Interviewer: The target is an N-acetyltransferase from Rhizobium, with this sequence: MTSNDAELLASTDRLVLRRFVPEDFVAYSAYRSLPEIYRFLYRDPPSPEEMRERFDTSLNSPFSEDGDTLRCAVIRREDGALVGDVSLTFANKAALQAELGYTSNPAYARKGYATEAAEAMITLSFEKFGFRRIFARLDAKNAGSIGVVERLGLRREALLIESDRFNGIWGDECVYAVLSREWAARAPNRAR

The starting binder is: SRQDYFKIAREALKIEDKEEAVKFLDKKFEELFALNPSGLSRRIMDYARKIFLSEFPKVQARR

This is the structural model for those sequences.
């Protein structure tokens, strides 16, 4: 499969969201190998071998049962740059819930791409996949990622004090969420 | 930026002859490393080299 045959899932003014293709691996590795990507994820960067395995798994992953993850390449229209990735993970199929994830390529950070891509992914989740509730779990110190969901109007539903630990350091977790009906009620302002 | 090691690797993957591609990679890696010689730069450079070597035969098979 080439990039011309990639499954198009959504597009915005500046971005295309599509499934990853094998040709994306080197560009994906370029930002996903950086230690700063994992600062708030409480894990070490993967080895080259682990990177290949994770990438290949995401290429062929189903998206039908709890735990399944749809990961999209976020492609800038003007030059085809891989500016990051966004994902949905089935979290409770019976309750029509999915978890949103997003990772920015630092070379393209602070241009609003993560917010634009997350907005498109949330819209896709409600309109194509029929989810009722989308949520995100974010380290409480991850101001950049928290800014994304707050700009999109997601409700902060929880602060889980010292709910995680990595390398002897305790971390707090925020939970943000939005319902399909809440998202539909805000839609006119997205076009501007 | 340290992502430039991966840009160099992508350029090297476009070169059909393996020996020529490796020479290009090594030359560009040396030039880039000289700009910021650090342990982190060394690790990212080594990472990008491993990625190039593993991907080269796959790119050739697609031709």

Designer: Every structure and binding outcome here is computed, and nothing is measured.

Interviewer: The first mutant changes the binder's F to Y at position 6, in helix 1. What happens?

Designer: The starting design has no reliable placement on the target, so F6 has no contacts to name. The mutant ranks lower. Its placement is uncertain too, leaving the cost of the added hydroxyl unexplained. The start remains the working design.

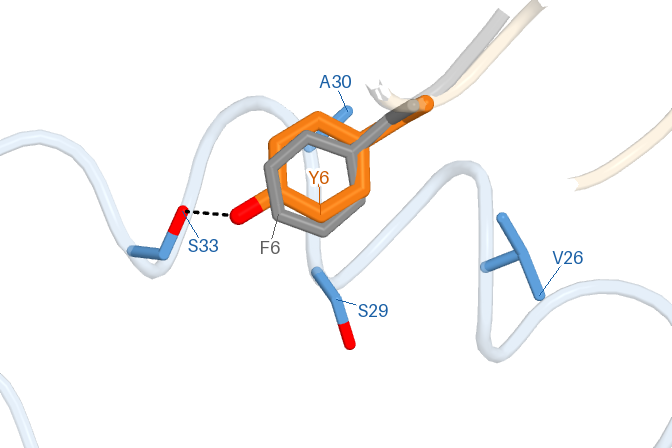
F to Y at position 6, with the old side chain gray, the new one orange, and target V26, S29, A30 and S33 blue. Each close-up shows one of several predicted models, with close polar atoms joined by dashes; the text goes by what most predictions agree on, which may be fewer bonds.

Interviewer: What about Q to G at position 3, in helix 1, with Y to M at position 47, in helix 3?

Designer: Neither old residue has a defined partner, and the pair ranks lower. The binder still doesn't settle on the target. Glycine can loosen a helix, but neither change can be singled out.

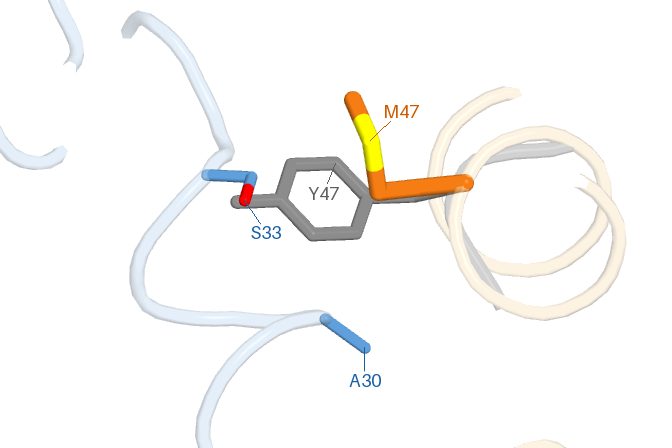
Y to M at position 47 near target A30 and S33, with the old binder laid onto the new pose.

Interviewer: And Q to T at position 3 alone?

Designer: Q3's partners are unknown. Threonine ranks lower, again without a trustworthy pose. Its branched side chain tends to suit helices poorly, though no contacts are available to explain the result.

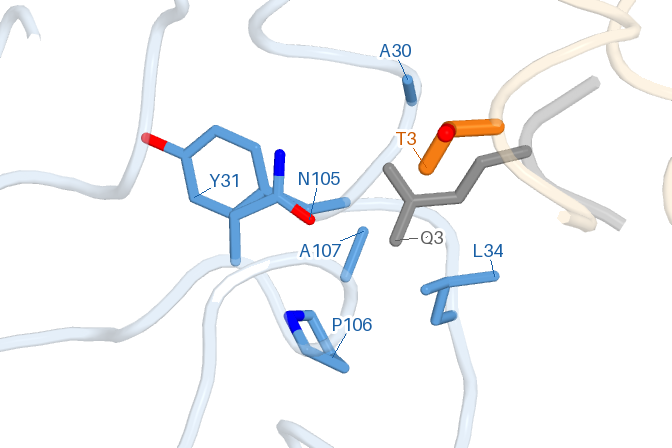
Q to T at position 3, with target A30, Y31, L34 and N105 to A107.

Interviewer: Suppose Q to L at position 3 comes with L to I at position 40, in helix 3.

Designer: Neither Q3 nor L40 can be placed against the target. This mutant also ranks lower, and its pose is too uncertain to show why.

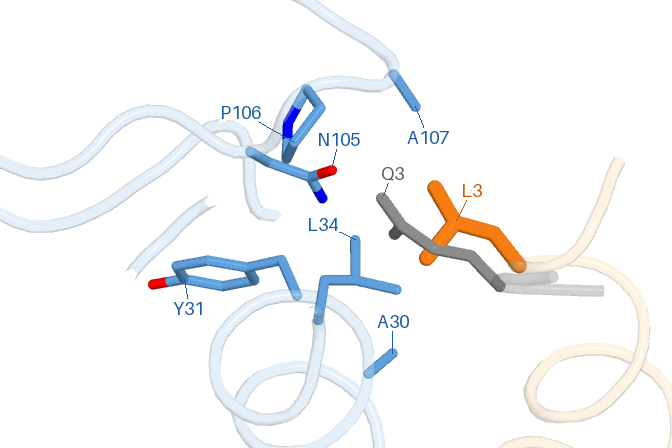
Q to L at position 3, with target A30, Y31, L34 and N105 to A107.

Interviewer: How does R to H at position 62 fare, at the end of helix 3?

Designer: R62 has no assignable contacts, and the mutant ranks about level. Histidine is shorter and mostly uncharged, but with both designs unsettled, that says little about the position. Arginine stays.

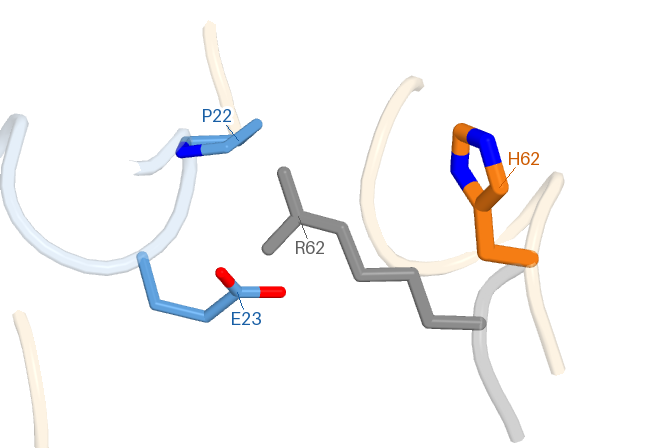
R to H at position 62, beside target P22 and E23.

Interviewer: And R to K at position 62?

Designer: That replaces the same unplaced arginine while keeping its charge. The ranking is essentially unchanged and the pose still doubtful, so the start remains the working design.

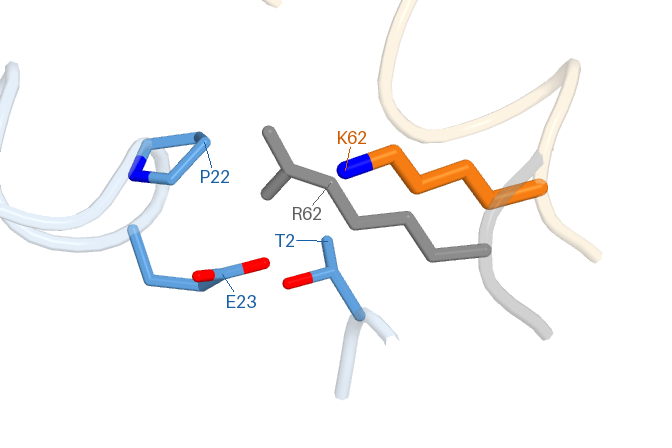
R to K at position 62, beside target T2, P22 and E23.

Interviewer: What does K to E at position 50 do?

Designer: It reverses a charge in helix 3, where K50 has no known partner. The mutant ranks higher and becomes the working design. The binder now has a credible pose, with E50 resting against target P48. The negative charge may suit the surroundings better, but touching an uncharged proline doesn't explain that preference.

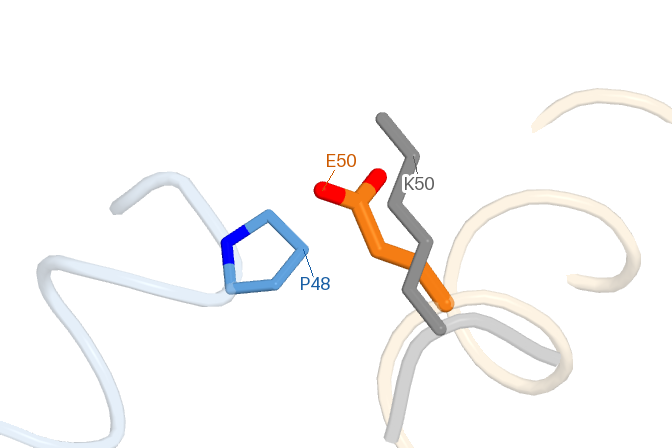
K to E at position 50, next to target P48.

Interviewer: Further along that helix, what about K to R at position 58?

Designer: K58 sits near target R52, another positive charge. With arginine, the design ranks far higher, and the change is kept. R58 is still near that like charge, but now lies against R52 and forms a salt bridge with target D56. Its longer reach and flat guanidinium group probably allow both.

Elsewhere, binder I51 meets target V26 and S29, and binder S54 hydrogen-bonds to target R52, while binder L40 leaves target P35.

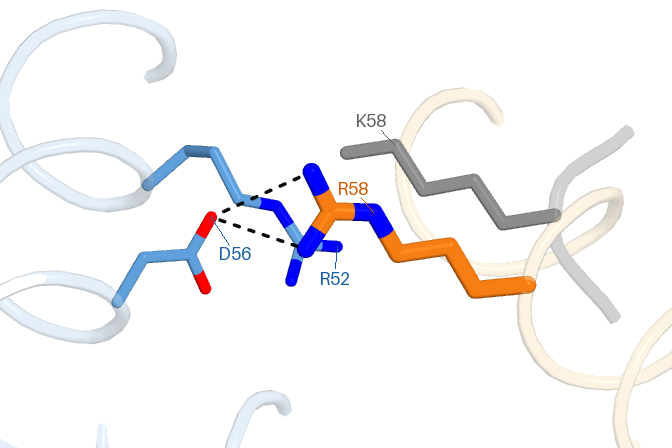
K to R at position 58, with target R52 and D56.

Interviewer: Next come R to W at position 10, in helix 1, and Y to T at position 47.

Designer: R10 leans on target V26. Y47 lies against target S33, S47 and P48, and hydrogen-bonds to the backbone of P46 and S47. This mutant ranks far lower and is dropped.

W10 only grazes V26, and T47 hardly reaches S33 and P48. Binder I51 loses target V26, S29 and P48, although binder F6 picks up target S33 and binder L40 regains target P35. Threonine looks too short to replace tyrosine, but the tryptophan may share the blame.

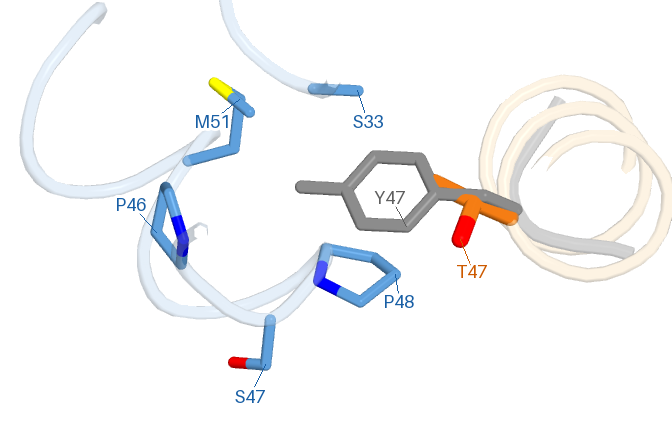
Y to T at position 47, with target S33, P46, S47, P48 and M51.

Interviewer: How does R to K at position 62 do in the present working design?

Designer: Here R62 both lies along target E23 and forms a salt bridge with it. Lysine ranks lower, so arginine stays. K62 keeps the salt bridge but not the packing, and binder E55 loses target V26. Arginine's broader surface seems to matter once the binder has a settled pose, which would fit the same change being neutral earlier.

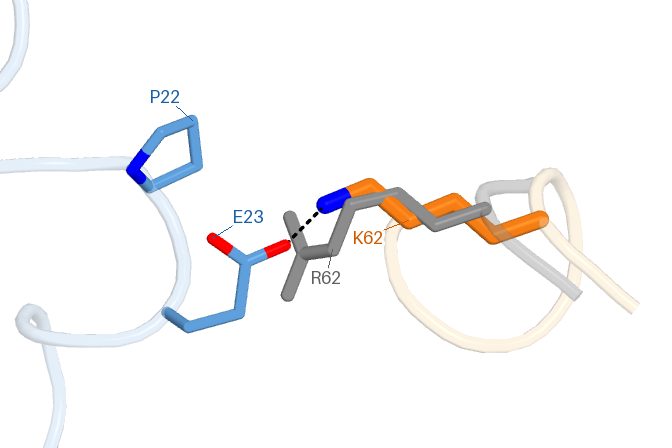
R to K at position 62, with target P22 and E23.

Interviewer: What about R to E at position 10 together with R to Y at position 43?

Designer: R10 touches target V26, while R43, in helix 3, has no lasting contact. The pair ranks higher, and both changes enter the working design.

E10 still touches V26, and Y43 now rests on target P35. Binder L40 also reaches P35, and binder I44 meets target L34. Aromatic rings often sit well on proline, so better coverage of this nonpolar loop patch is a plausible reason. The pair also makes the binder less positive, and the two contributions can't be separated.

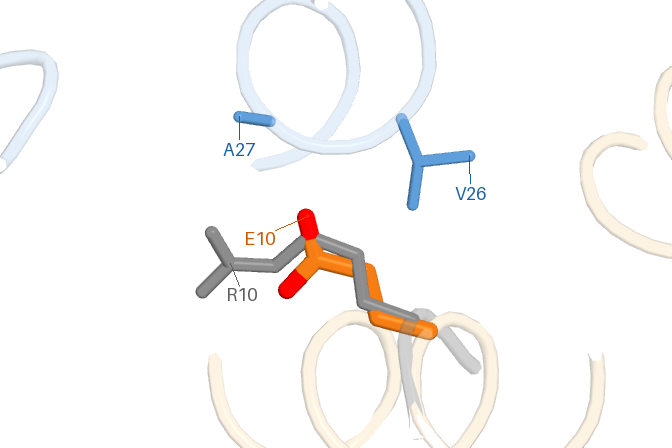
R to E at position 10, near target V26 and A27.

Interviewer: And E to P at position 50?

Designer: E50 sits against target P48. The proline mutant ranks far lower and is set aside. Binder P50 still touches P48, while binder Q3 loses target L34. Proline lacks the backbone hydrogen that a helix needs for its bonding, so the likely trouble is distortion of helix 3.

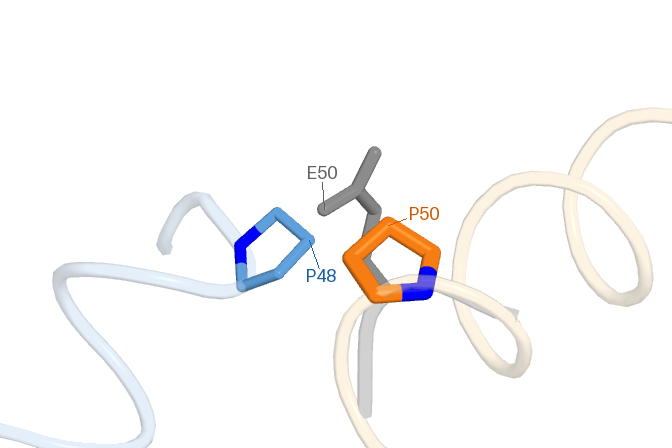
E to P at position 50, next to target P48.

Interviewer: What happens with Y to T at position 47 by itself?

Designer: Y47 now contacts target S33, P46, S47, P48 and M51, with its hydrogen bonds to the loop backbone intact. The mutant ranks lower, so tyrosine stays.

T47 just brushes S33 and P48 and loses those bonds. Binder I51 loses target V26 and P48, and binder S54 loses its hydrogen bond to target R52, though binder F6 gains target S33. This isolates the tyrosine's contribution and suggests that it also helps seat the rest of helix 3.

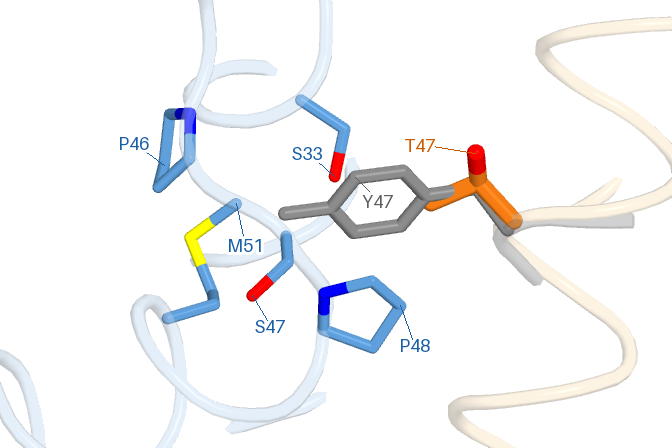
Y to T at position 47, among target S33, P46, S47, P48 and M51.

Interviewer: Back in helix 1, take Q to L at position 3 with F to L at position 6.

Designer: Q3 touches target A30, Y31 and L34 and hydrogen-bonds to target N105. F6 covers target V26, S29 and A30. With both replaced, the design ranks far lower, and neither change is kept. The binder can no longer be placed reliably. Helix 1 probably helps fix its orientation, but either leucine, or both, could be responsible.

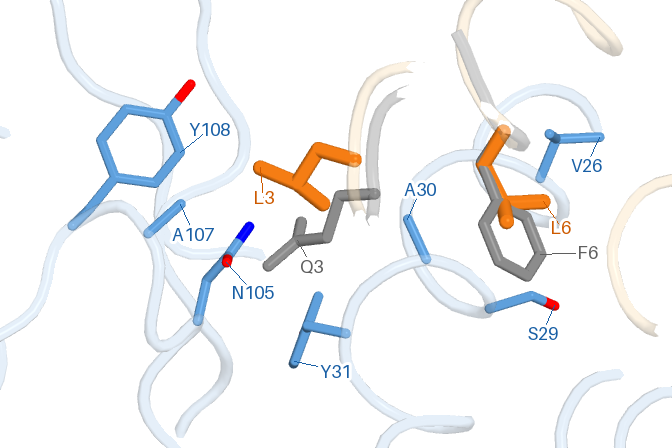
Q to L at position 3 and F to L at position 6, with target V26, S29, A30, Y31, N105, A107 and Y108.

Interviewer: How about Y to L at position 47?

Designer: Y47 spans from target S33 to the P46 to P48 stretch and M51, bonding to the backbone there. Leucine ranks far lower, leaving the working design as it is.

L47 keeps contact with S33 and P48 but makes no hydrogen bonds. Binder Y43 loses target P35 and binder I51 loses target V26 and S29, while binder F6 gains target S33. Being hydrophobic is apparently not enough here, as both leucine and threonine lack tyrosine's long reach to a hydroxyl.

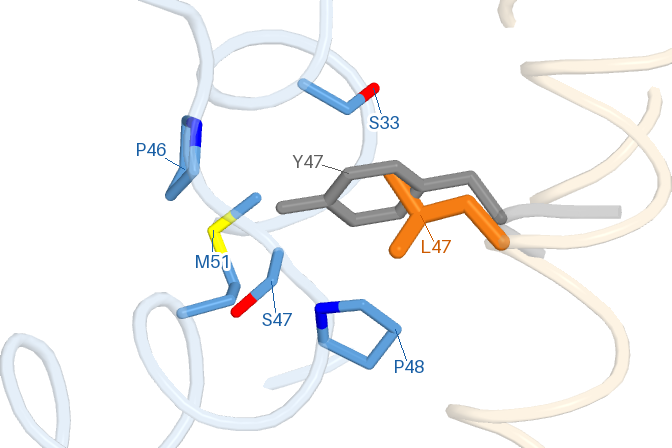
Y to L at position 47, with target S33, P46, S47, P48 and M51.

Interviewer: And Q to F at position 3?

Designer: Q3 lies against target A30, Y31 and L34, with its hydrogen bond to N105. Phenylalanine ranks higher and is carried forward.

F3 takes different partners, target P106 and A107. Binder R2 gains a salt bridge with target E36, and binder Y43 hydrogen-bonds to the backbone of target S33, while binder F6 loses target V26. The ring's fit on this nonpolar loop, with those new polar contacts, probably outweighs what is lost. Leucine appears here only alongside other changes, so whether a ring is essential remains open.

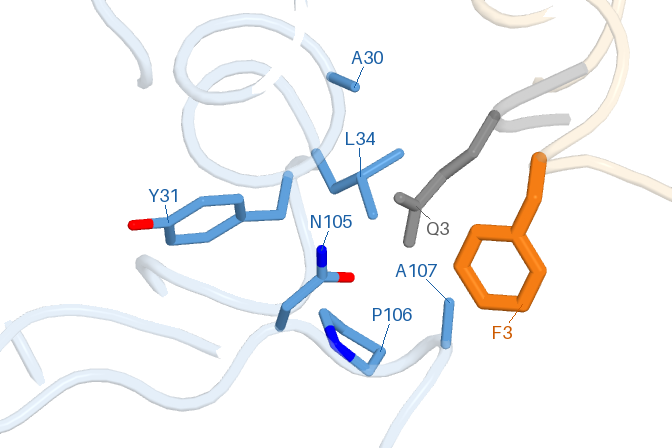
Q to F at position 3, with target A30, Y31, L34 and N105 to A107.

Interviewer: Which design is best overall?

Designer: That one, which ranks far higher than the start and has a confidently predicted interface. It carries Q to F at position 3, R to E at position 10, R to Y at position 43, K to E at position 50 and K to R at position 58.

Its sequence is: SRFDYFKIAEEALKIEDKEEAVKFLDKKFEELFALNPSGLSRYIMDYAREIFLSEFPRVQARR

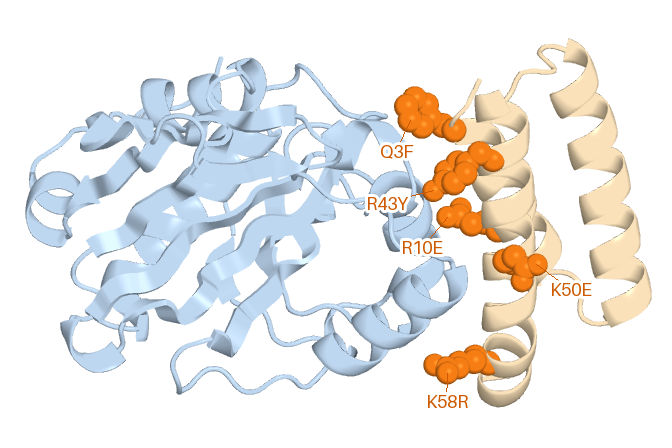
The final complex, with the target pale blue, the binder pale orange, and side chains that differ from the start as orange spheres.

Interviewer: So what does this target want from a binder?

Designer: The predictions favor a long contact along binder helix 3. Tyrosine at position 47 reaches the backbone of target P46 and S47, and glutamate is preferred at position 50, beside target P48. Arginine is favored at position 58, for target R52 and D56, and at position 62, for target E23.

Binder L40, Y43 and I44 offer nonpolar surface to target L34 and P35. Binder I51 covers target F25 and V26, while binder S54 and E55 make polar contacts with target R52, though those three binder positions are never varied.

On helix 1, the predictions favor phenylalanine at position 3, against target P106 and A107, and at position 6, over target S29 and A30. Binder E10 touches target V26, but its own benefit is uncertain.

They disfavor shorter side chains at position 47, proline at position 50, lysine at positions 50, 58 and 62, and leucines at positions 3 and 6 together.